Binder mutations against a lipoyl-binding domain-containing protein

Target sequence: MKKQYDFKNDRFYNSNHLWMEKDESGKVTVGMDELGLDSLGELAYLTLPGVGTPVEMGKPMGSMEAAKMTGELCAPVSGIVIEKNDAVLQNPLLVNEEPYDKGWLVKIKPTNWEEESVSMVSGDNLAPWIEAEIERFETKGILD

Starting minibinder, 83 residues: SELDELIRRAGLREPPPPDPAEAERRVVDALLELFGGGRFSPREERRARRFARVALRIAARHRDDPARLRVRIGRLLAVFLRR

The site on this lipoyl-binding domain-containing protein combines strand residues, including A44, Y45, E65, M69 and T70, with the charged loop residues E42, K68 and D144. The binder meets it with helices 3 and 4. All structures and binding effects here are inferred by computation, not observed. Each step mutates the parent, the best design so far, and is compared with it.

1. Should R61A and R72P go into affinity maturation? No; they are predicted to undermine binding severely. Both arginines form salt bridges with target E65, and R72 also rests against target Y45. The variant cannot be placed reliably. Lost charge pairing is a plausible cause, as is proline disrupting helix 4. The starting design remains the parent.

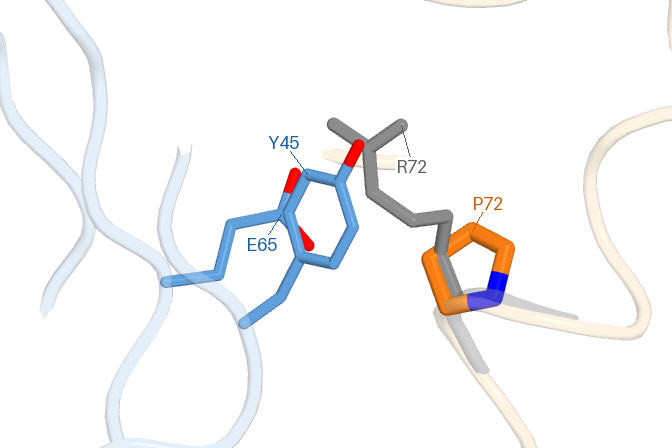
R72P beside target Y45 and E65, with the old side chain gray, the new one orange and target residues blue. Dashes in these pictures mark polar contacts in a single prediction; the description keeps to bonds found in a majority of the models.

2. Could R46K and R50D tighten the binder's hold? Yes, predicted binding improves greatly, and both carry forward. On helix 3, K46 gains a steady contact that R46 lacks, taking over R50's salt bridge to target D144. D50 lies against target K68, as R50 does, but no longer sets one positive charge beside another. That relief probably helps, though the two contributions cannot be separated.

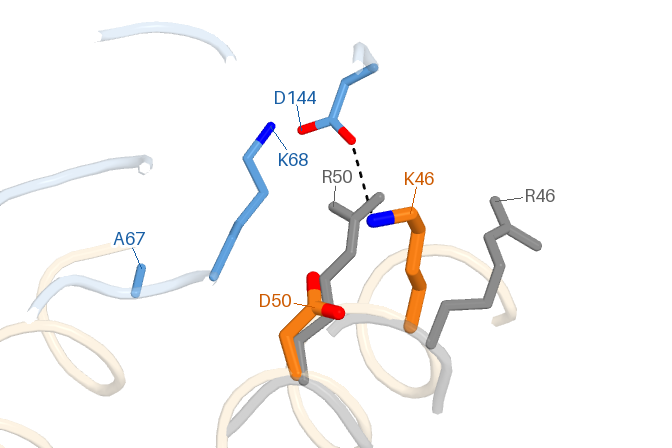
R46K and R50D with target A67, K68 and D144.

3. Imagine the parent with only K46D and L76M added. How would its affinity compare? It is predicted to be far lower, so the parent stays. Binder K46 pairs with target D144, while L76 on helix 4 just brushes target A44, A66 and A67. No dependable complex emerges for the variant, but aspartate would presumably repel the partner that lysine attracts.

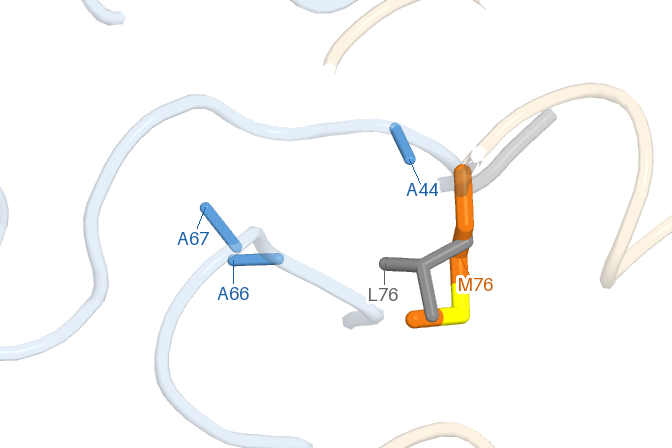
L76M near target A44, A66 and A67.

4. Would I58T and V79I be worth keeping? No, modelled binding declines. T58 retains helix 3's contact with target E65 and adds a hydrogen bond, while I79 on helix 4 reaches target E42 as well as A44. Other contacts form nearby, but binder V54 loses its packing against target T70, and binder R72 against target E65. These mixed changes do not clearly explain the decline.

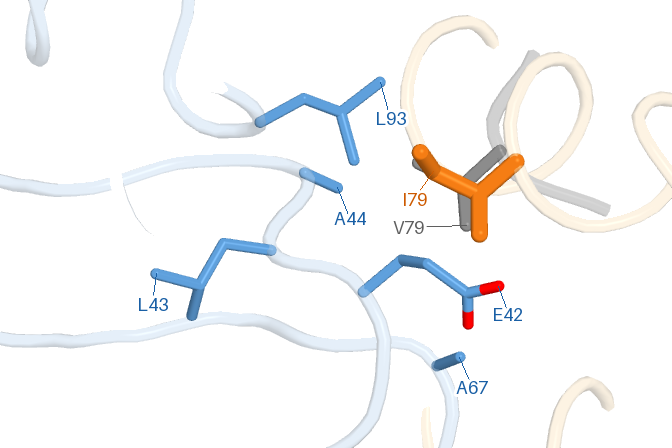
V79I with target E42, A44 and their neighbours.

5. Do K46W and F51R improve or worsen binding? They worsen it sharply in the prediction and are dropped. Tryptophan cannot reproduce K46's salt bridge to target D144, and arginine puts a charge on helix 3 where F51 grazes the nonpolar target A67. Either could matter, since the variant's placement is uncertain.

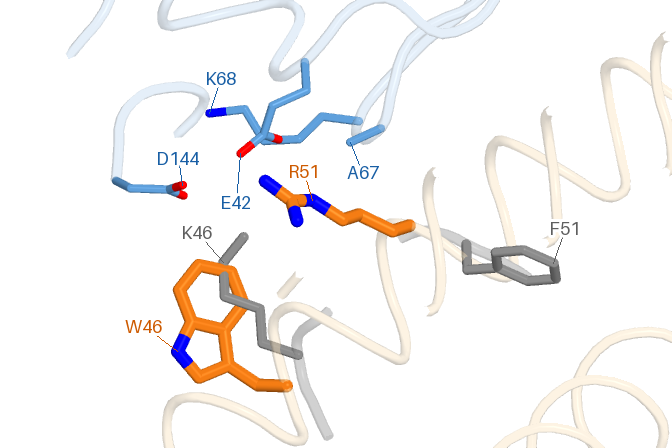
K46W and F51R with target E42, A67, K68 and D144.

6. Do D50W and R57T belong in the maturing binder? No; computed binding falls steeply, leaving no trustworthy arrangement to inspect. In the parent's helix 3, D50 meets target K68 and R57 only skims target T70. A bulky, neutral ring may suit that lysine less well than a small acid does.

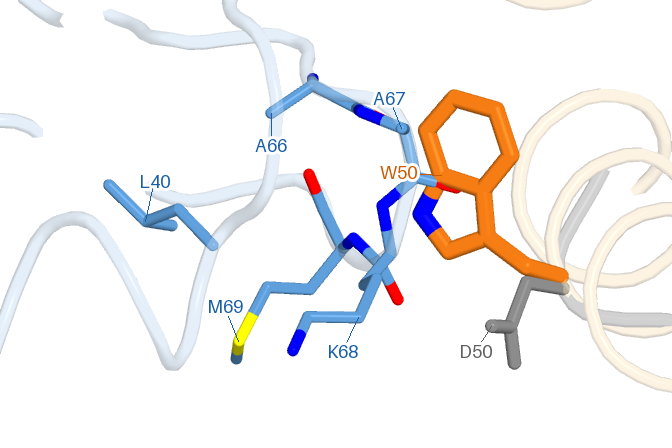
D50W near target A66, A67, K68 and M69.

7. Could R75A and R83K boost affinity? Yes, binding is predicted to improve, making this the new parent. On helix 4, A75 gives up the arginine's contact with target Y45 but still meets target A44. At the chain's end, K83 settles against target E42, where R83 has no steady partner. Binder V79 also gains target E42 and A67, perhaps because the helix sits more snugly.

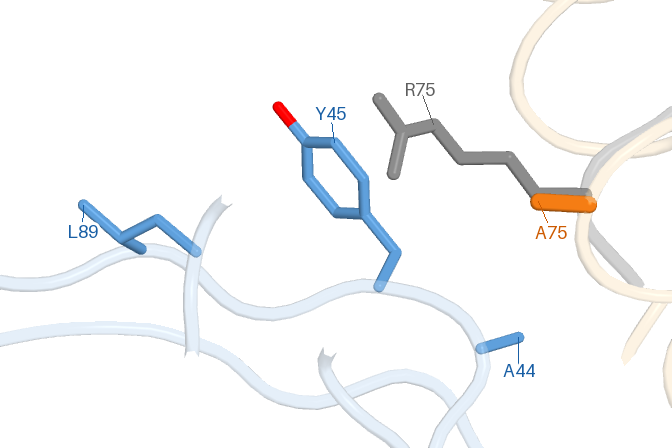
R75A beside target A44, Y45 and L89.

8. Suppose a variant differs from the parent only by I58R and V79R. Where would its affinity lie? Far lower, by prediction, so neither is kept. Binder I58 leans on target E65, and V79 on target E42, A44 and A67. Despite the nearby acids, the variant finds no convincing fit. Long, charged side chains may be hard to accommodate at these packing positions.

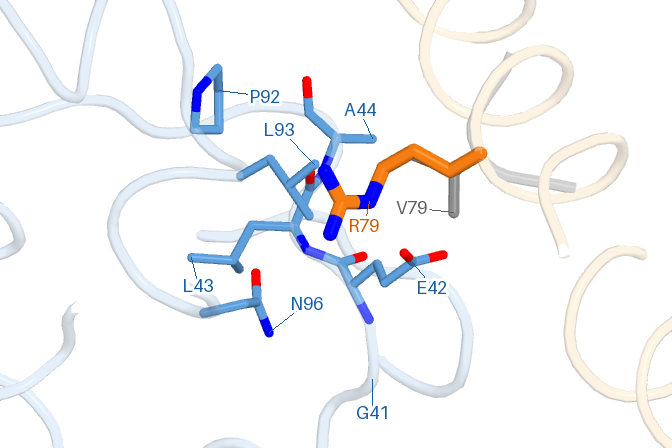
V79R among target E42, L43, A44 and L93.

9. If R57V and R61H were adopted, would they earn their place? Not especially; predicted binding barely changes, and the parent stands. V57 makes fuller contact with target T70 than R57 does, while H61 loses the salt bridge to target E65. The effects may cancel, or both may be small. Either way, binder R61 appears replaceable here.

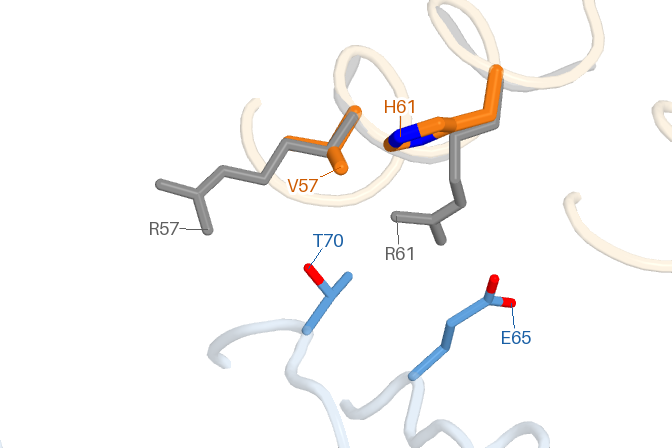
R57V and R61H with target E65 and T70.

10. Do R53V and V54E help or hurt? They hurt predicted binding badly and are discarded. On helix 3, R53 hydrogen-bonds to the backbone of target K68, and V54 nestles against target K68, M69 and T70. The new contacts are unresolved, but a valine side chain cannot donate that bond, and glutamate brings charge into a spot that likely prefers a nonpolar group.

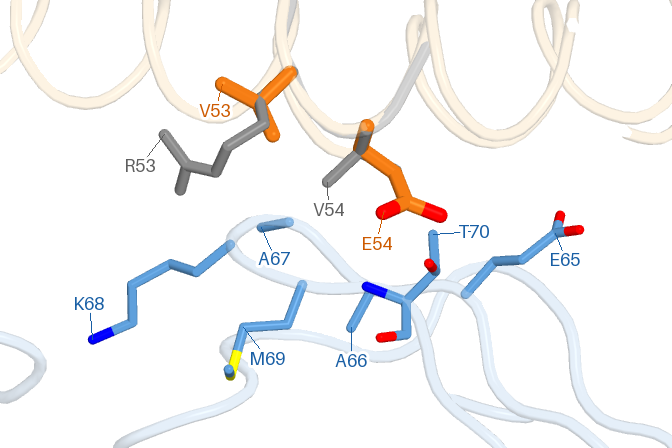
R53V and V54E beside target K68, M69 and T70.

11. Should affinity maturation take up D50I and V54I? No; binding is expected to weaken greatly. The parent's D50 and V54 both touch target K68, with V54 also covering target M69 and T70, whereas the variant has no well-defined position. Removing the acid may cost an attraction, and even one extra carbon at binder position 54 could crowd the site.

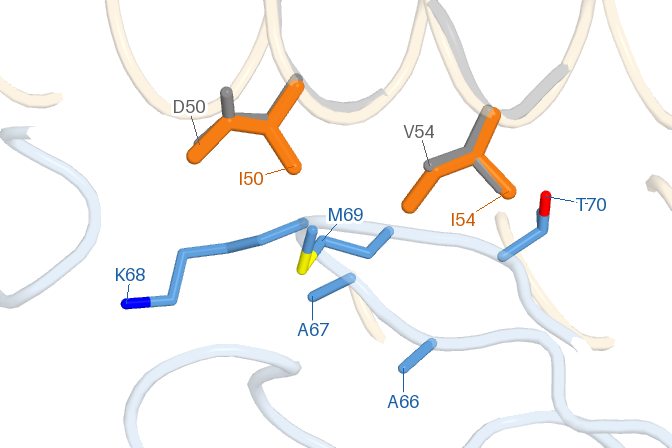
D50I and V54I with target residues A66 through T70.

12. Might D50T and F51Y strengthen the interaction? No, they greatly reduce modelled binding, and the parent is retained. The binder docks differently: position 50 moves from target K68 to A67, and position 51 trades a glancing contact with target A67 for packing against A44. These contacts apparently make a poor substitute for the original arrangement.

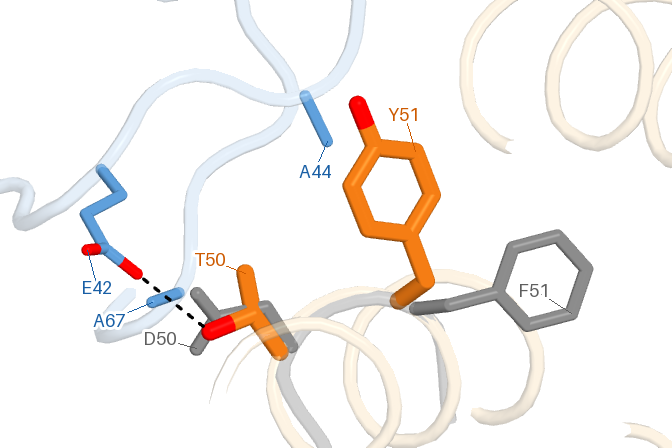
D50T and F51Y with target E42, A44 and A67.

13. Picture the parent carrying R57E and R68E. How does its affinity compare? It is predicted to be higher, and both mutations join the parent. Where R57 hardly reaches target T70, E57 lies against it and forms a hydrogen bond. Binder position 68 on helix 4, previously without a steady partner, now hydrogen-bonds to target Y45. Both target residues bear hydroxyl groups, which plausibly suit glutamate acceptors.

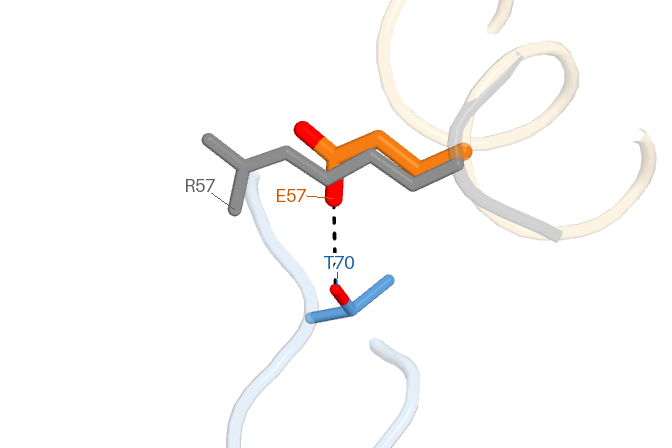
R57E beside target T70.

14. Are V54Y and R82H worth adopting? No, computed binding declines drastically, with no reliable bound geometry. Tyrosine may be too large for V54's seat against target K68, M69 and T70. Histidine, shorter than arginine and mostly neutral, is also unlikely to preserve R82's salt bridge from helix 4 to target E42 or its contact with target L93.

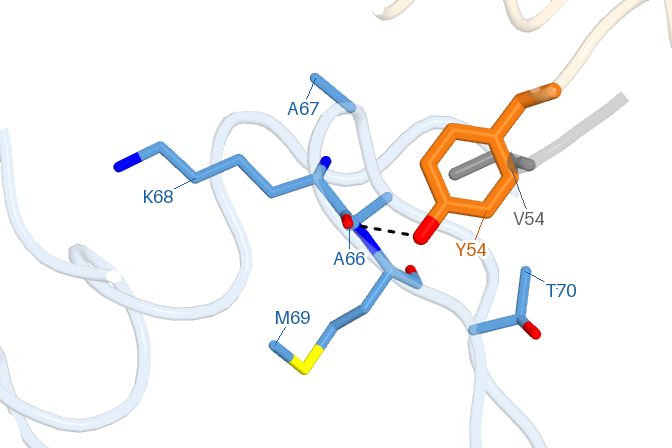
V54Y with target residues A66 through T70.

15. Is binding better or worse with R53E and V54T? Much worse, as modelled, so the parent holds. E53 loses the hydrogen bond to target K68's backbone, T54 only grazes the stretch that valine packs against, and binder E57 loses its packing on target T70. Threonine is about valine's size, so polarity may matter, although the lost backbone bond could also loosen the helix.

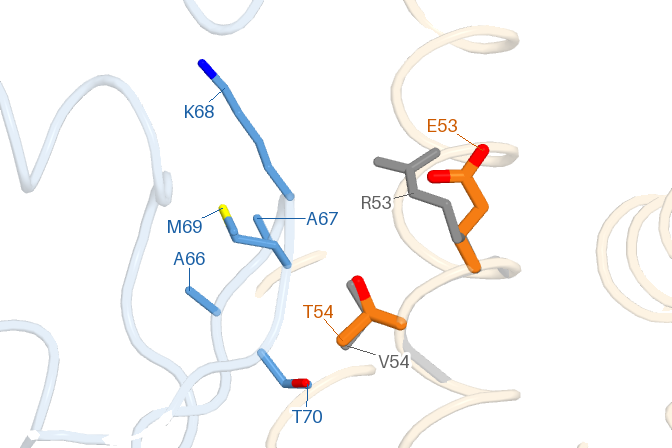
R53E and V54T near target K68, M69 and T70.

16. Should E57F and R72N be carried forward? No; they are predicted to damage binding heavily. The variant's docking is uncertain, but phenylalanine cannot make E57's hydrogen bond to target T70. Asparagine lacks the charge with which R72 pairs with target E65, and probably the reach to lie along target Y45.

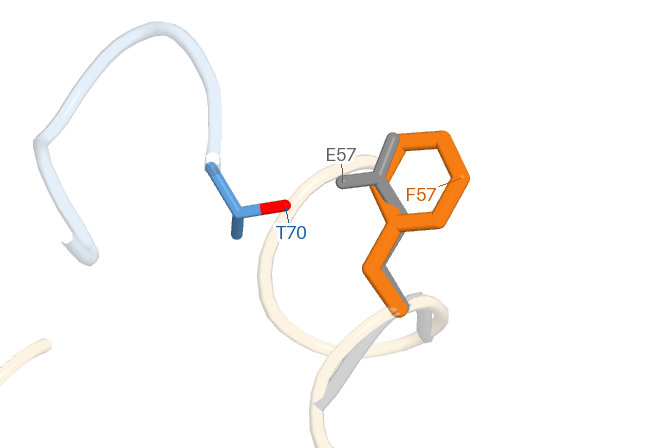
E57F beside target T70.

17. Could E57Q and I58K raise affinity? No, predicted binding drops far below the parent's. Q57 still touches target T70 but loses the hydrogen bond. K58 keeps its packing on target E65 and adds a salt bridge there, plus packing and a hydrogen bond with target T70, while binder V54 slips off target K68. The contacts alone do not explain so large a drop; stripping water from the lysine may contribute.

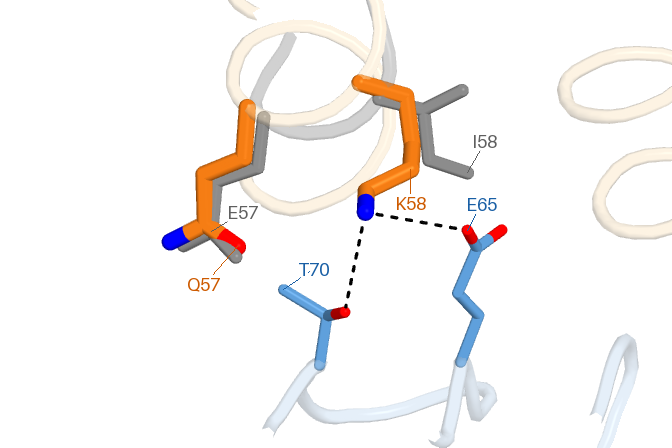
E57Q and I58K with target E65 and T70.

The best design comes from step 13. It carries R46K, R50D, R57E, R68E, R75A and R83K, has a confidently modelled interface, and is predicted to bind far better than the start.

Final sequence: SELDELIRRAGLREPPPPDPAEAERRVVDALLELFGGGRFSPREEKRARDFARVALEIAARHRDDPAELRVRIGALLAVFLRK

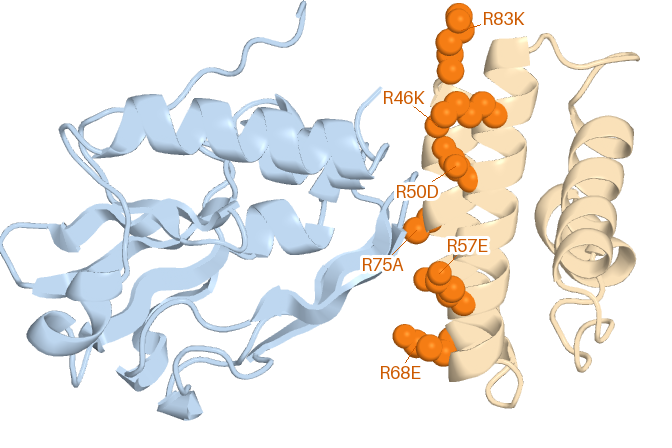
The final complex, with the target pale blue, the binder pale orange and side chains that differ from the start as orange spheres.

On binder helix 3, the predictions favor compact nonpolar side chains: V54 against target K68, M69 and T70, and I58 against target E65. Around them they favor matched polar groups: K46 for target D144, D50 beside target K68, R53 donating to that lysine's backbone, and E57 hydrogen-bonding to target T70.

On helix 4, they favor small A75 and V79 over target A44, an acceptor at position 68 for target Y45, and long, positive R72 and R82 for target E65 and E42, respectively.

Because mutations come in pairs, each individual preference is an inference. With that caution, the predictions argue against like charges facing target K68 or D144, larger or polar residues at binder position 54, long positive side chains at 58 or 79, and proline within helix 4. They favor added hydrogen bonds and salt bridges where the packing around binder V54 stays intact.